Scientist: The residue that catches my eye on this target is an aspartate in a loop, a negative charge close to a run of small, oily alanines. What are we looking at?

Colleague: The target is a bacterial sensory rhodopsin transducer, and the binder is a nanobody. Nothing here has been measured: the structures and the binding outcomes are all computed estimates, read from predicted interfaces.

Scientist: Here are the sequences, numbered straight along each chain.
Target: MTKHGAKIWYFVDGYLPEKIGSGPMEAHEALMILNPNAAAATVLLDFYFENKDPVKGIEVIVGAERVRALRLDHPGDIGDLKIPSLTQYSLRLRSDVDVVAQFGRLDTTQVNMAYYSCAGFCTSSENNEANK
Starting binder: QVQLQESGGGLVQAGSSLRLACAATGSVSGIHVMGWYRQAPGKQRGMVAIINIGGATAYADSVKGRFTISRDNAKNTVYLQMNSLKPEDTATYYCHAEKRNLENPDAPVPFYWGQGTQVTVSS

Modelled complex:
Amino acid sequence: MTKHGAKIWYFVDGYLPEKIGSGPMEAHEALMILNPNAAAATVLLDFYFENKDPVKGIEVIVGAERVRALRLDHPGDIGDLKIPSLTQYSLRLRSDVDVVAQFGRLDTTQVNMAYYSCAGFCTSSENNEANK
Amino acid sequence: QVQLQESGGGLVQAGSSLRLACAATGSVSGIHVMGWYRQAPGKQRGMVAIINIGGATAYADSVKGRFTISRDNAKNTVYLQMNSLKPEDTATYYCHAEKRNLENPDAPVPFYWGQGTQVTVSS
Repeated sequence: MTKHGAKIWYFVDGYLPEKIGSGPMEAHEALMILNPNAAAATVLLDFYFENKDPVKGIEVIVGAERVRALRLDHPGDIGDLKIPSLTQYSLRLRSDVDVVAQFGRLDTTQVNMAYYSCAGFCTSSENNEANK
Repeated sequence: QVQLQESGGGLVQAGSSLRLACAATGSVSGIHVMGWYRQAPGKQRGMVAIINIGGATAYADSVKGRFTISRDNAKNTVYLQMNSLKPEDTATYYCHAEKRNLENPDAPVPFYWGQGTQVTVSS
């Protein structure tokens, strides 16, 4: 049985750009989740901040053999969590089945725009017992 | 084993509504995901809507805004409210369930299917 991806992913450099610019593209950040499995994926998102307690356990489901793109600038995609622009945050993804995830940012504050993409860091599930 | 029994299918006119129900019986402990798939003649079976035990949902694009999935965890029953039906929705609708093994999350996920209920939408 071939495993596809991992159950735990980290994306440490969230920083929503301001929504400015005159073109058709909107500044944003997105989390892309690929579920290549025959089973649906239940995904929990945990958001970490510099100066306040984390927000954990935001639940999302991705159907079997589907991709889902979540806009970090759209609270409805992330359990009504509102993340302010220009605020450093990090994201942990926990899934009940193996998934592949990627994170990106489109910054439109300059005419040439900037795109940032991160493959993230993933770990094998169940390598740790708590505090061992 | 889990048995899934669908009900609520039928023949309706375009623009009408239907509500499908599916009750899970048998060894229902551990059912996490329930949902609906459909298959029209000559097509592959495709996801329509799914819902997990916590209430998170996903829908096929072709049904968003028209179909609503819900579940009653106490009754192990899932529902599909289908509004504004179109002839393109004509298919056999299959109830689907998945268990999770919390003690061994790498174990294969058991899948269960109902026998299907026909929905026919005439123009």

Colleague: That aspartate is target Asp96, and the alanines are target Ala38, Ala39 and Ala40. Beside them lies a strand with target Thr42, Glu59 and Ile61. The binder's CDR3 covers the alanines and Asp96, while CDR1 and CDR2 cover the strand.

Scientist: The first design carries G54D and F111I. Binder Gly54, in CDR2, only grazes target Glu59, while binder Phe111, in CDR3, lies against Ala38 and Ala39. How does the pair change binding?

Colleague: It erodes predicted binding badly, so the start remains the running best. The model finds no dependable pose, so there are no new contacts to read. Asp54 would probably put a negative charge near Glu59, but the two mutations can't be separated.

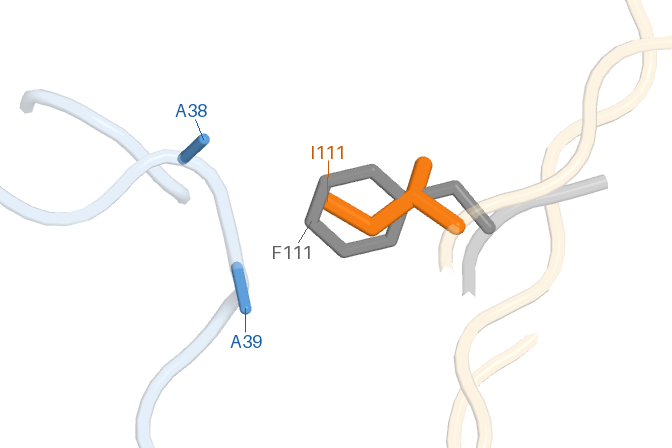
F111I beside target Ala38 and Ala39, with the old side chain in gray, the new one in orange and the target's residues in blue. Only one of the repeated predictions is pictured each time, with dashes for its possible hydrogen bonds; the text goes by what most predictions agree on, which may be fewer bonds.

Scientist: Now I50S with N52S, both in CDR2. Binder Ile50 packs against target Ile61. Binder Asn52 does too, and also hydrogen-bonds to Thr42. Help me understand the effect on recognition.

Colleague: Recognition suffers severely in the prediction, and the running best is unchanged. Again the pose can't be trusted. Serine is small and polar, so the likely cost is oily contact with Ile61, though the pair doesn't show which position matters more.

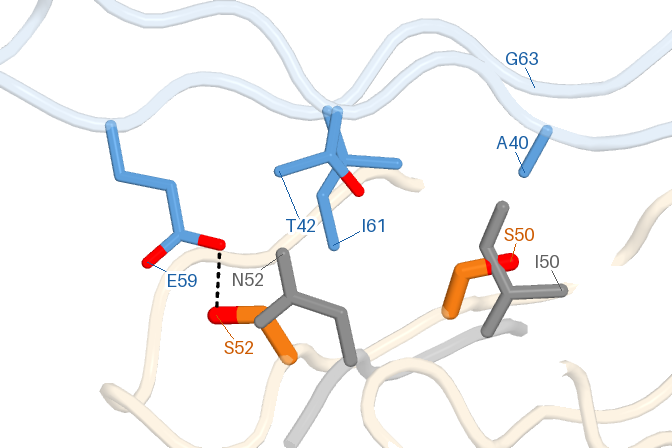
I50S and N52S, drawn with target Ala40, Thr42, Glu59, Ile61 and Gly63.

Scientist: I only have budget for variants that improve binding. Does I53S qualify? Binder Ile53 is in CDR2 but has no lasting contact with the target.

Colleague: It qualifies; predicted binding goes up, and I53S becomes part of the running best. Ser53 doesn't touch the target either, so the contacts don't explain the gain. Perhaps a polar side chain is simply more comfortable than an oily one where no target surface covers it.

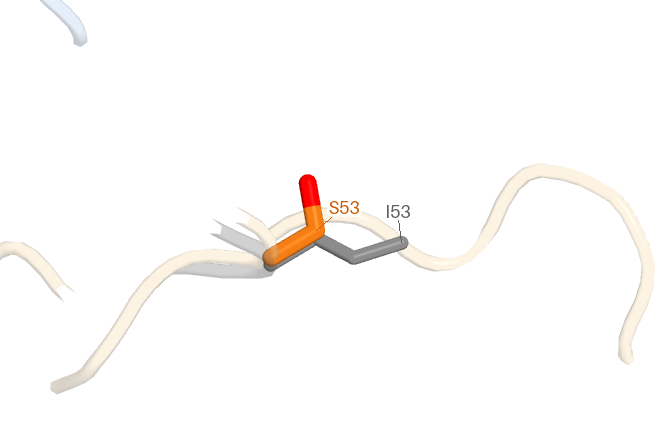
I53S, with no target residue close enough to be drawn.

Scientist: On that background, take R100N plus V109I in CDR3. Binder Arg100 hydrogen-bonds to the backbone of Ala40, and packs on and forms a salt bridge with Asp96. Binder Val109 rests on Ala39. How is the favourability of binding affected?

Colleague: It goes down sharply, by the computed estimate, and the pair is dropped. No reliable pose emerges. Asparagine has no charge to offer Asp96, which is a likely problem, but V109I came along too and its share is unknown.

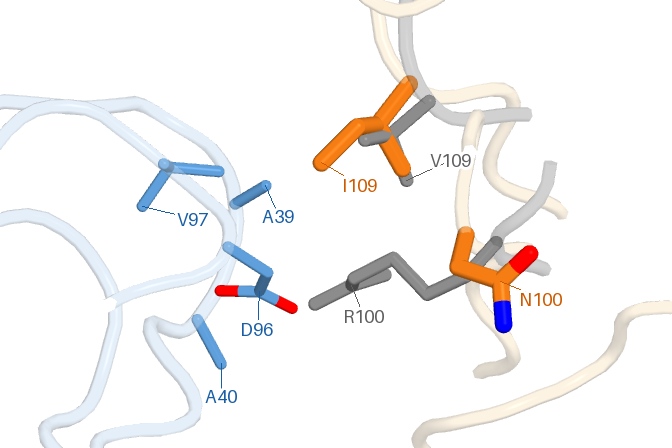
R100N and V109I near target Ala39, Ala40, Asp96 and Val97.

Scientist: Classify A56V with T57Y: increased, decreased or unchanged? Binder Ala56 nestles against Glu59, Val60 and Ile61, and the neighbouring Thr57 makes light contact with Ile61 and Arg68.

Colleague: Decreased, and by a wide margin in the prediction, so neither is kept. The pose is too uncertain to interpret. Both replacements are bulkier, so crowding against the strand is a fair guess, without saying which one causes it.

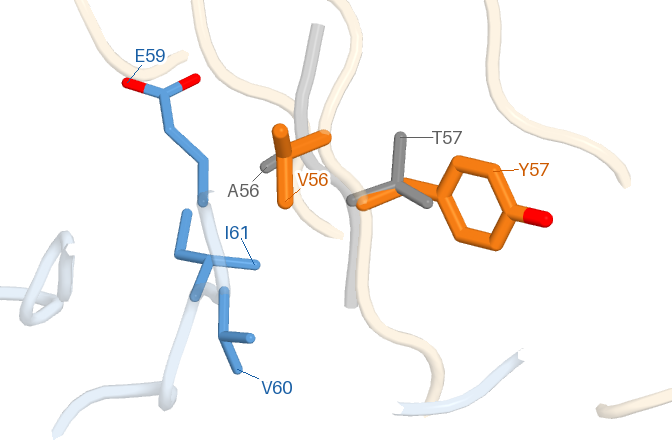
A56V and T57Y beside target Glu59, Val60 and Ile61.

Scientist: A smaller change at that spot, then: A56S, again with V109I. Ala56 still packs on Glu59, Val60 and Ile61, and Val109 on Ala39. Is affinity enhanced over the running best?

Colleague: No, it is predicted to be comparable, so the running best stays as it was. Ser56 gains a hydrogen bond to Glu59 and keeps Ile61, but loses Val60. Ile109 sits on Ala39 just as valine did. The polar gain may be offset by the lost oily contact.

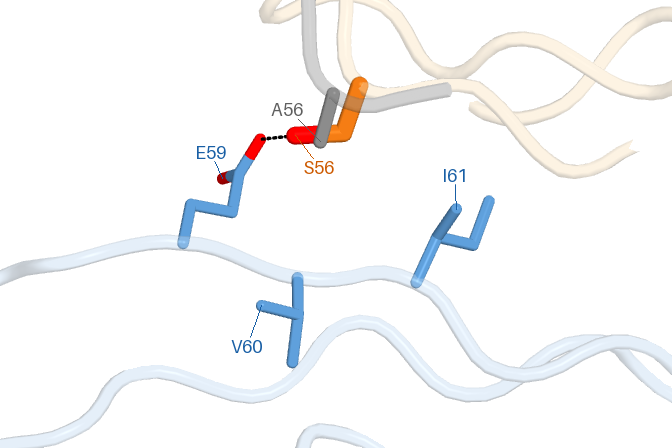
A56S with target Glu59, Val60 and Ile61.

Scientist: Next is D106Y, alone. Binder Asp106, in CDR3, forms a salt bridge with target Lys7. What does the mutation do to binding, briefly?

Colleague: It erodes it heavily, according to the model, and is not carried forward. The predicted pose falls apart, leaving no new contacts to describe. Tyrosine carries no negative charge to pair with Lys7, which is probably the main loss.

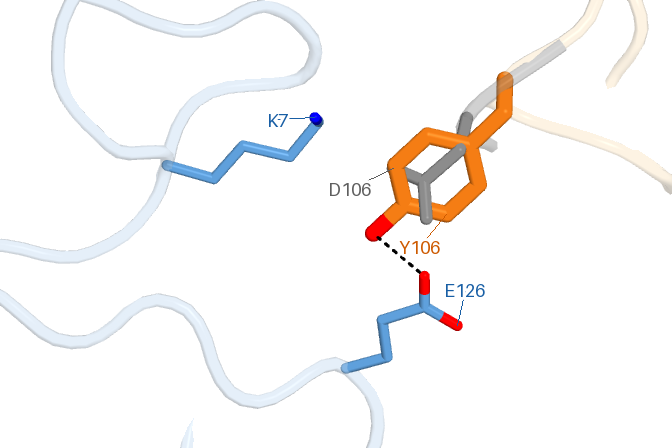
D106Y near target Lys7 and Glu126.

Scientist: I'm trying to understand G55Q with F111L. Binder Gly55, in CDR2, just brushes Glu59, and Phe111 covers Ala38 and Ala39. What happens to recognition?

Colleague: Recognition improves in the prediction, and both mutations join the running best. Leu111 keeps both alanines and Gln55 still only brushes Glu59, while Asn52 loses a hydrogen bond to Glu59. Leucine is oily yet smaller than phenylalanine, which may suit small alanines, but G55Q could be contributing as well.

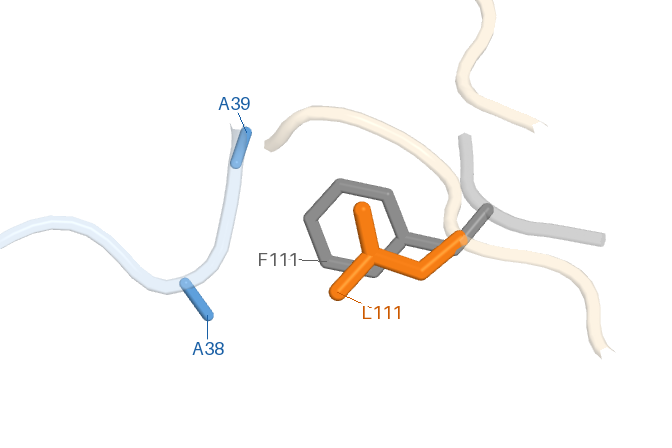
F111L over target Ala38 and Ala39.

Scientist: With Leu111 now in place and touching both alanines, does L111Y qualify for my improvers-only budget?

Colleague: It doesn't; predicted binding drops a long way, and leucine stays. Tyr111 makes only slight contact with Ala38 and none with Ala39. Asn52 regains its hydrogen bond to Glu59, but that doesn't rescue the design. Tyrosine's larger, partly polar side chain is probably a poorer match for the alanines.

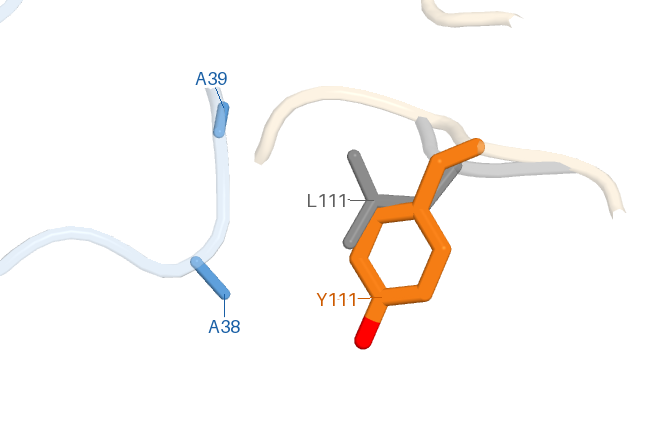
L111Y beside target Ala38 and Ala39.

Scientist: And L111K, from the same leucine with the same two contacts? Does binding become more or less favourable?

Colleague: Less favourable, by a clear but not drastic predicted margin, so Leu111 is kept. Lys111 still packs on Ala38 but loses Ala39, and Arg100 no longer packs on Asp96. Binder Ala58 picks up contact with Ile61. A charged side chain likely gains little from an oily alanine surface.

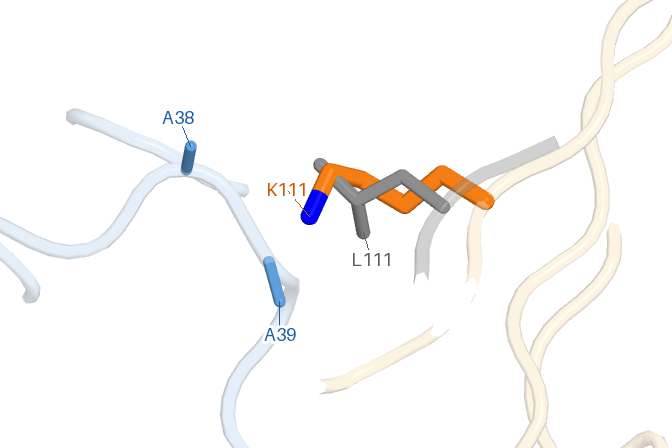
L111K beside target Ala38 and Ala39.

Scientist: Back to CDR2 with N52F and A56T. Asn52 hydrogen-bonds to Thr42 and packs on Ile61; Ala56 packs on Glu59 and Ile61. Increased, decreased or unchanged?

Colleague: Decreased, strongly, in the model's estimate; the running best stands. There is no trustworthy pose. Phenylalanine can't replace asparagine's side-chain hydrogen bond, and both newcomers are larger, so lost polarity and crowding are both plausible. The pair doesn't tell them apart.

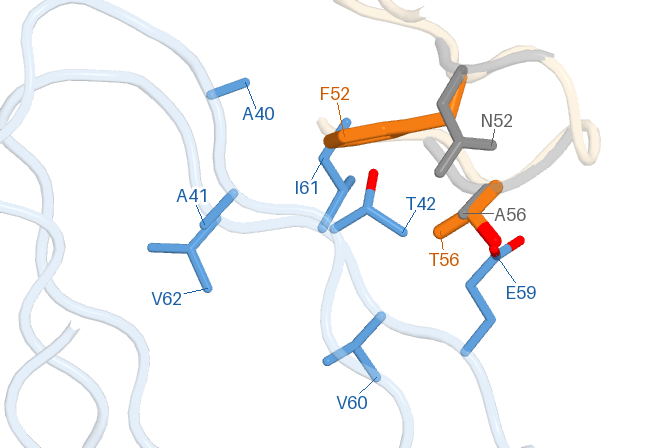
N52F and A56T laid onto the earlier design's pose, with target Ala40, Ala41, Thr42, Glu59, Val60, Ile61 and Val62.

Scientist: Does A58R with P105K show enhanced affinity? Binder Ala58, in CDR2, lightly touches Ile61. Binder Pro105, in CDR3, is just within reach of Lys7, Asp96 and Asn127.

Colleague: No, predicted affinity is much diminished, and both are discarded. The pose is unreliable here too. Each mutation adds positive charge, one near target Arg66 and Arg68, the other near Lys7, so repulsion is a reasonable suspicion for the pair as a whole.

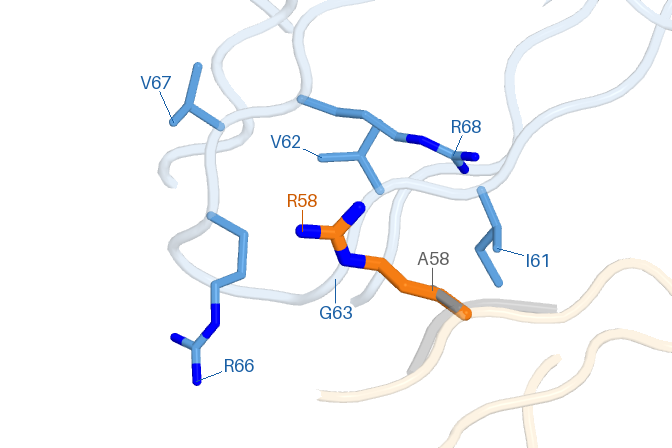
A58R laid onto the earlier design's pose, with target Ile61, Val62, Gly63, Arg66, Val67 and Arg68.

Scientist: Now R100Y on its own. Arg100 holds the Ala40 backbone by a hydrogen bond, and Asp96 by packing and a salt bridge. How does binding change?

Colleague: It is eroded severely, the model predicts, so arginine remains. Tyr100 has no steady contact with the target at all. Asn52 gains a hydrogen bond to Glu59 and Asp106 a salt bridge with Lys3, yet neither makes up for it. The missing positive charge opposite Asp96 is the likely reason.

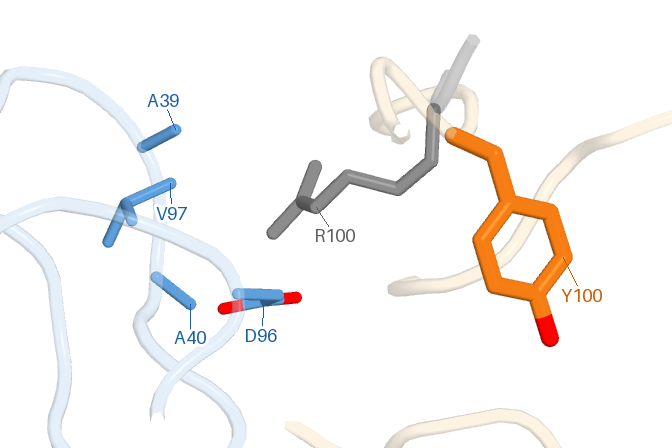
R100Y near target Ala39, Ala40, Asp96 and Val97.

Scientist: Next door, K99Q comes with V109I. Binder Lys99, in CDR3, has no steady target contact, and Val109 packs on Ala39. What becomes of recognition?

Colleague: It improves, by prediction, and both mutations enter the running best. Gln99 still makes no steady contact and Ile109 stays on Ala39, while Arg100 loses its packing on Asp96 but keeps its salt bridge and hydrogen bond. The contacts don't account for the gain, and neither mutation can claim it alone.

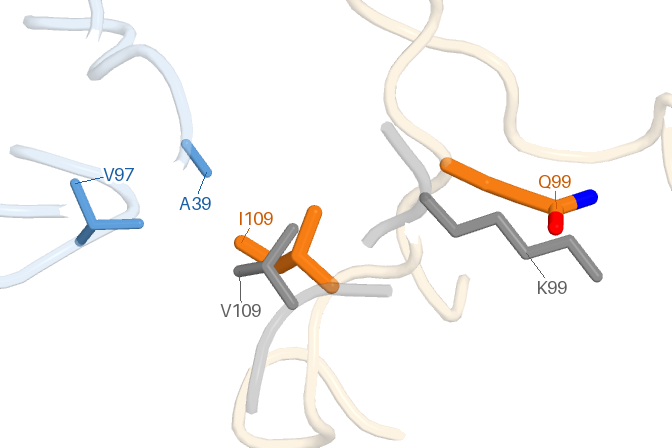
K99Q and V109I near target Ala39 and Val97.

Scientist: On this new background, Arg100 hydrogen-bonds to the Ala40 backbone and forms a salt bridge with Asp96. Would R100I earn a place in a budget for improvers?

Colleague: It wouldn't; predicted binding falls steeply, and Arg100 stays. Ile100 makes no steady contact, and Ala56 loses Val60 as well. An oily side chain can neither hydrogen-bond nor pair with Asp96's charge, which probably explains much of the loss.

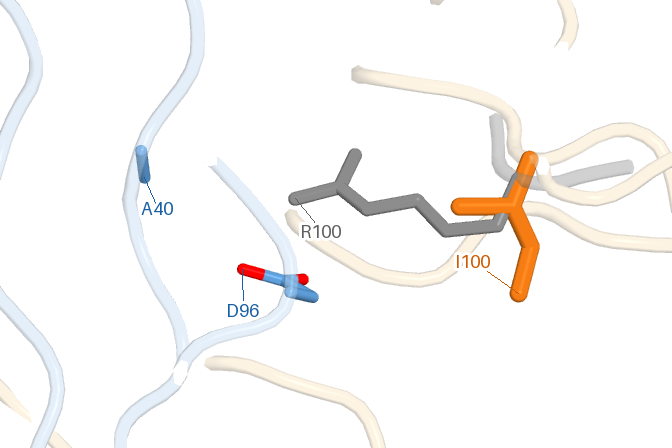
R100I near target Ala40 and Asp96.

Scientist: What about keeping the charge there, with R100K plus A58D? Arg100 has those same two contacts, and Ala58 lightly touches Ile61 and Arg68. Which way does favourability go?

Colleague: Down, clearly though not drastically, in the prediction, so neither is kept. Asp58 actually gains plenty: packing on Ile61 and Arg68, a salt bridge with Arg68 and a hydrogen bond to the Gly63 backbone. Lys100 packs on and keeps its salt bridge with Asp96 but loses the Ala40 hydrogen bond. That loss may matter, though the pair can't prove it.

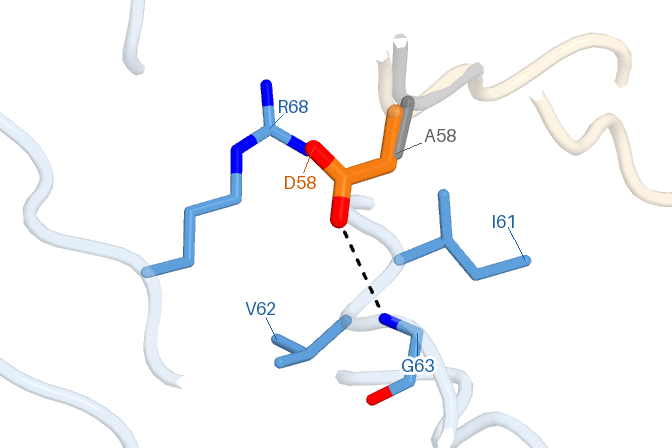
A58D with target Ile61, Val62, Gly63 and Arg68.

Scientist: Consider V33W with D106K. Binder Val33, in CDR1, packs on Ala40 and Ile61. Asp106 pairs with Lys7, though it also sits near the like charge of Glu126. Increased, decreased or unchanged?

Colleague: Decreased, by a large predicted margin, and the running best is untouched. No pose is dependable enough to read. Lys106 would set a positive charge against Lys7, and tryptophan is far bulkier than valine. Either could be responsible.

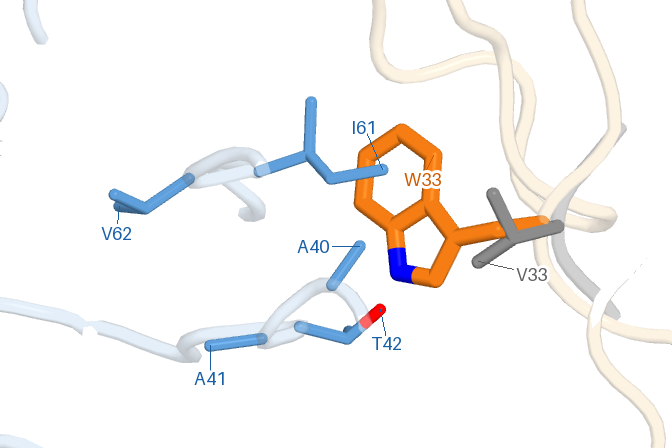
V33W laid onto the earlier design's pose, with target Ala40, Ala41, Thr42, Ile61 and Val62.

Scientist: So where does the running best end up?

Colleague: With I53S, G55Q, K99Q, V109I and F111L, and it is predicted to bind far better than the start. This is the overall best.
Final binder: QVQLQESGGGLVQAGSSLRLACAATGSVSGIHVMGWYRQAPGKQRGMVAIINSGQATAYADSVKGRFTISRDNAKNTVYLQMNSLKPEDTATYYCHAEQRNLENPDAPIPLYWGQGTQVTVSS

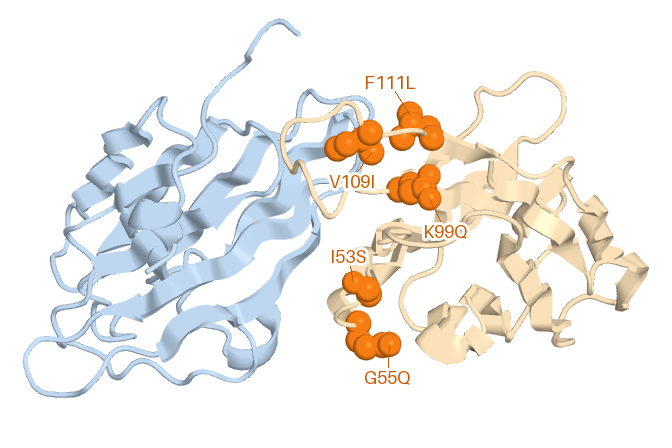
The whole final complex, with the target in pale blue, the binder in pale orange and the side chains that differ from the start as orange spheres.

Scientist: What does this target want from a binder, then?

Colleague: The predictions most clearly favor arginine at position 100, reaching both Asp96 and the Ala40 backbone. Tyrosine and isoleucine each fail there alone; asparagine and lysine also lose, but in pairs. At 106 they favor an acid for Lys7: tyrosine fails alone, lysine in a pair.

Scientist: And the alanine patch?

Colleague: An oily side chain of moderate size. Leucine at 111 is favored over tyrosine and lysine, each tested alone. Its edge over phenylalanine is less certain, because G55Q came with it. At 109, valine and isoleucine both pack on Ala39.

Scientist: The strand side?

Colleague: Keep Ile50 and Val33 oily against Ile61, and Asn52 able to hydrogen-bond to Thr42, though those positions were only changed in pairs. Position 56 seems to want something small: serine is tolerated, while valine and threonine appear only in failing pairs. At 58, avoid adding positive charge near Arg66 and Arg68. Even aspartate's new contacts there came with a loss, in a pair.

Scientist: Anything outside the contacts?

Colleague: Polar residues at 53 and 99 accompany gains without touching the target, so a contact list isn't the whole story. Nor is adding contacts enough: the Asn52 hydrogen bond to Glu59 returns in designs that lose. The predictions favor protecting the Arg100 and Asp106 charge pairs first, then fitting modest oily side chains to the alanines.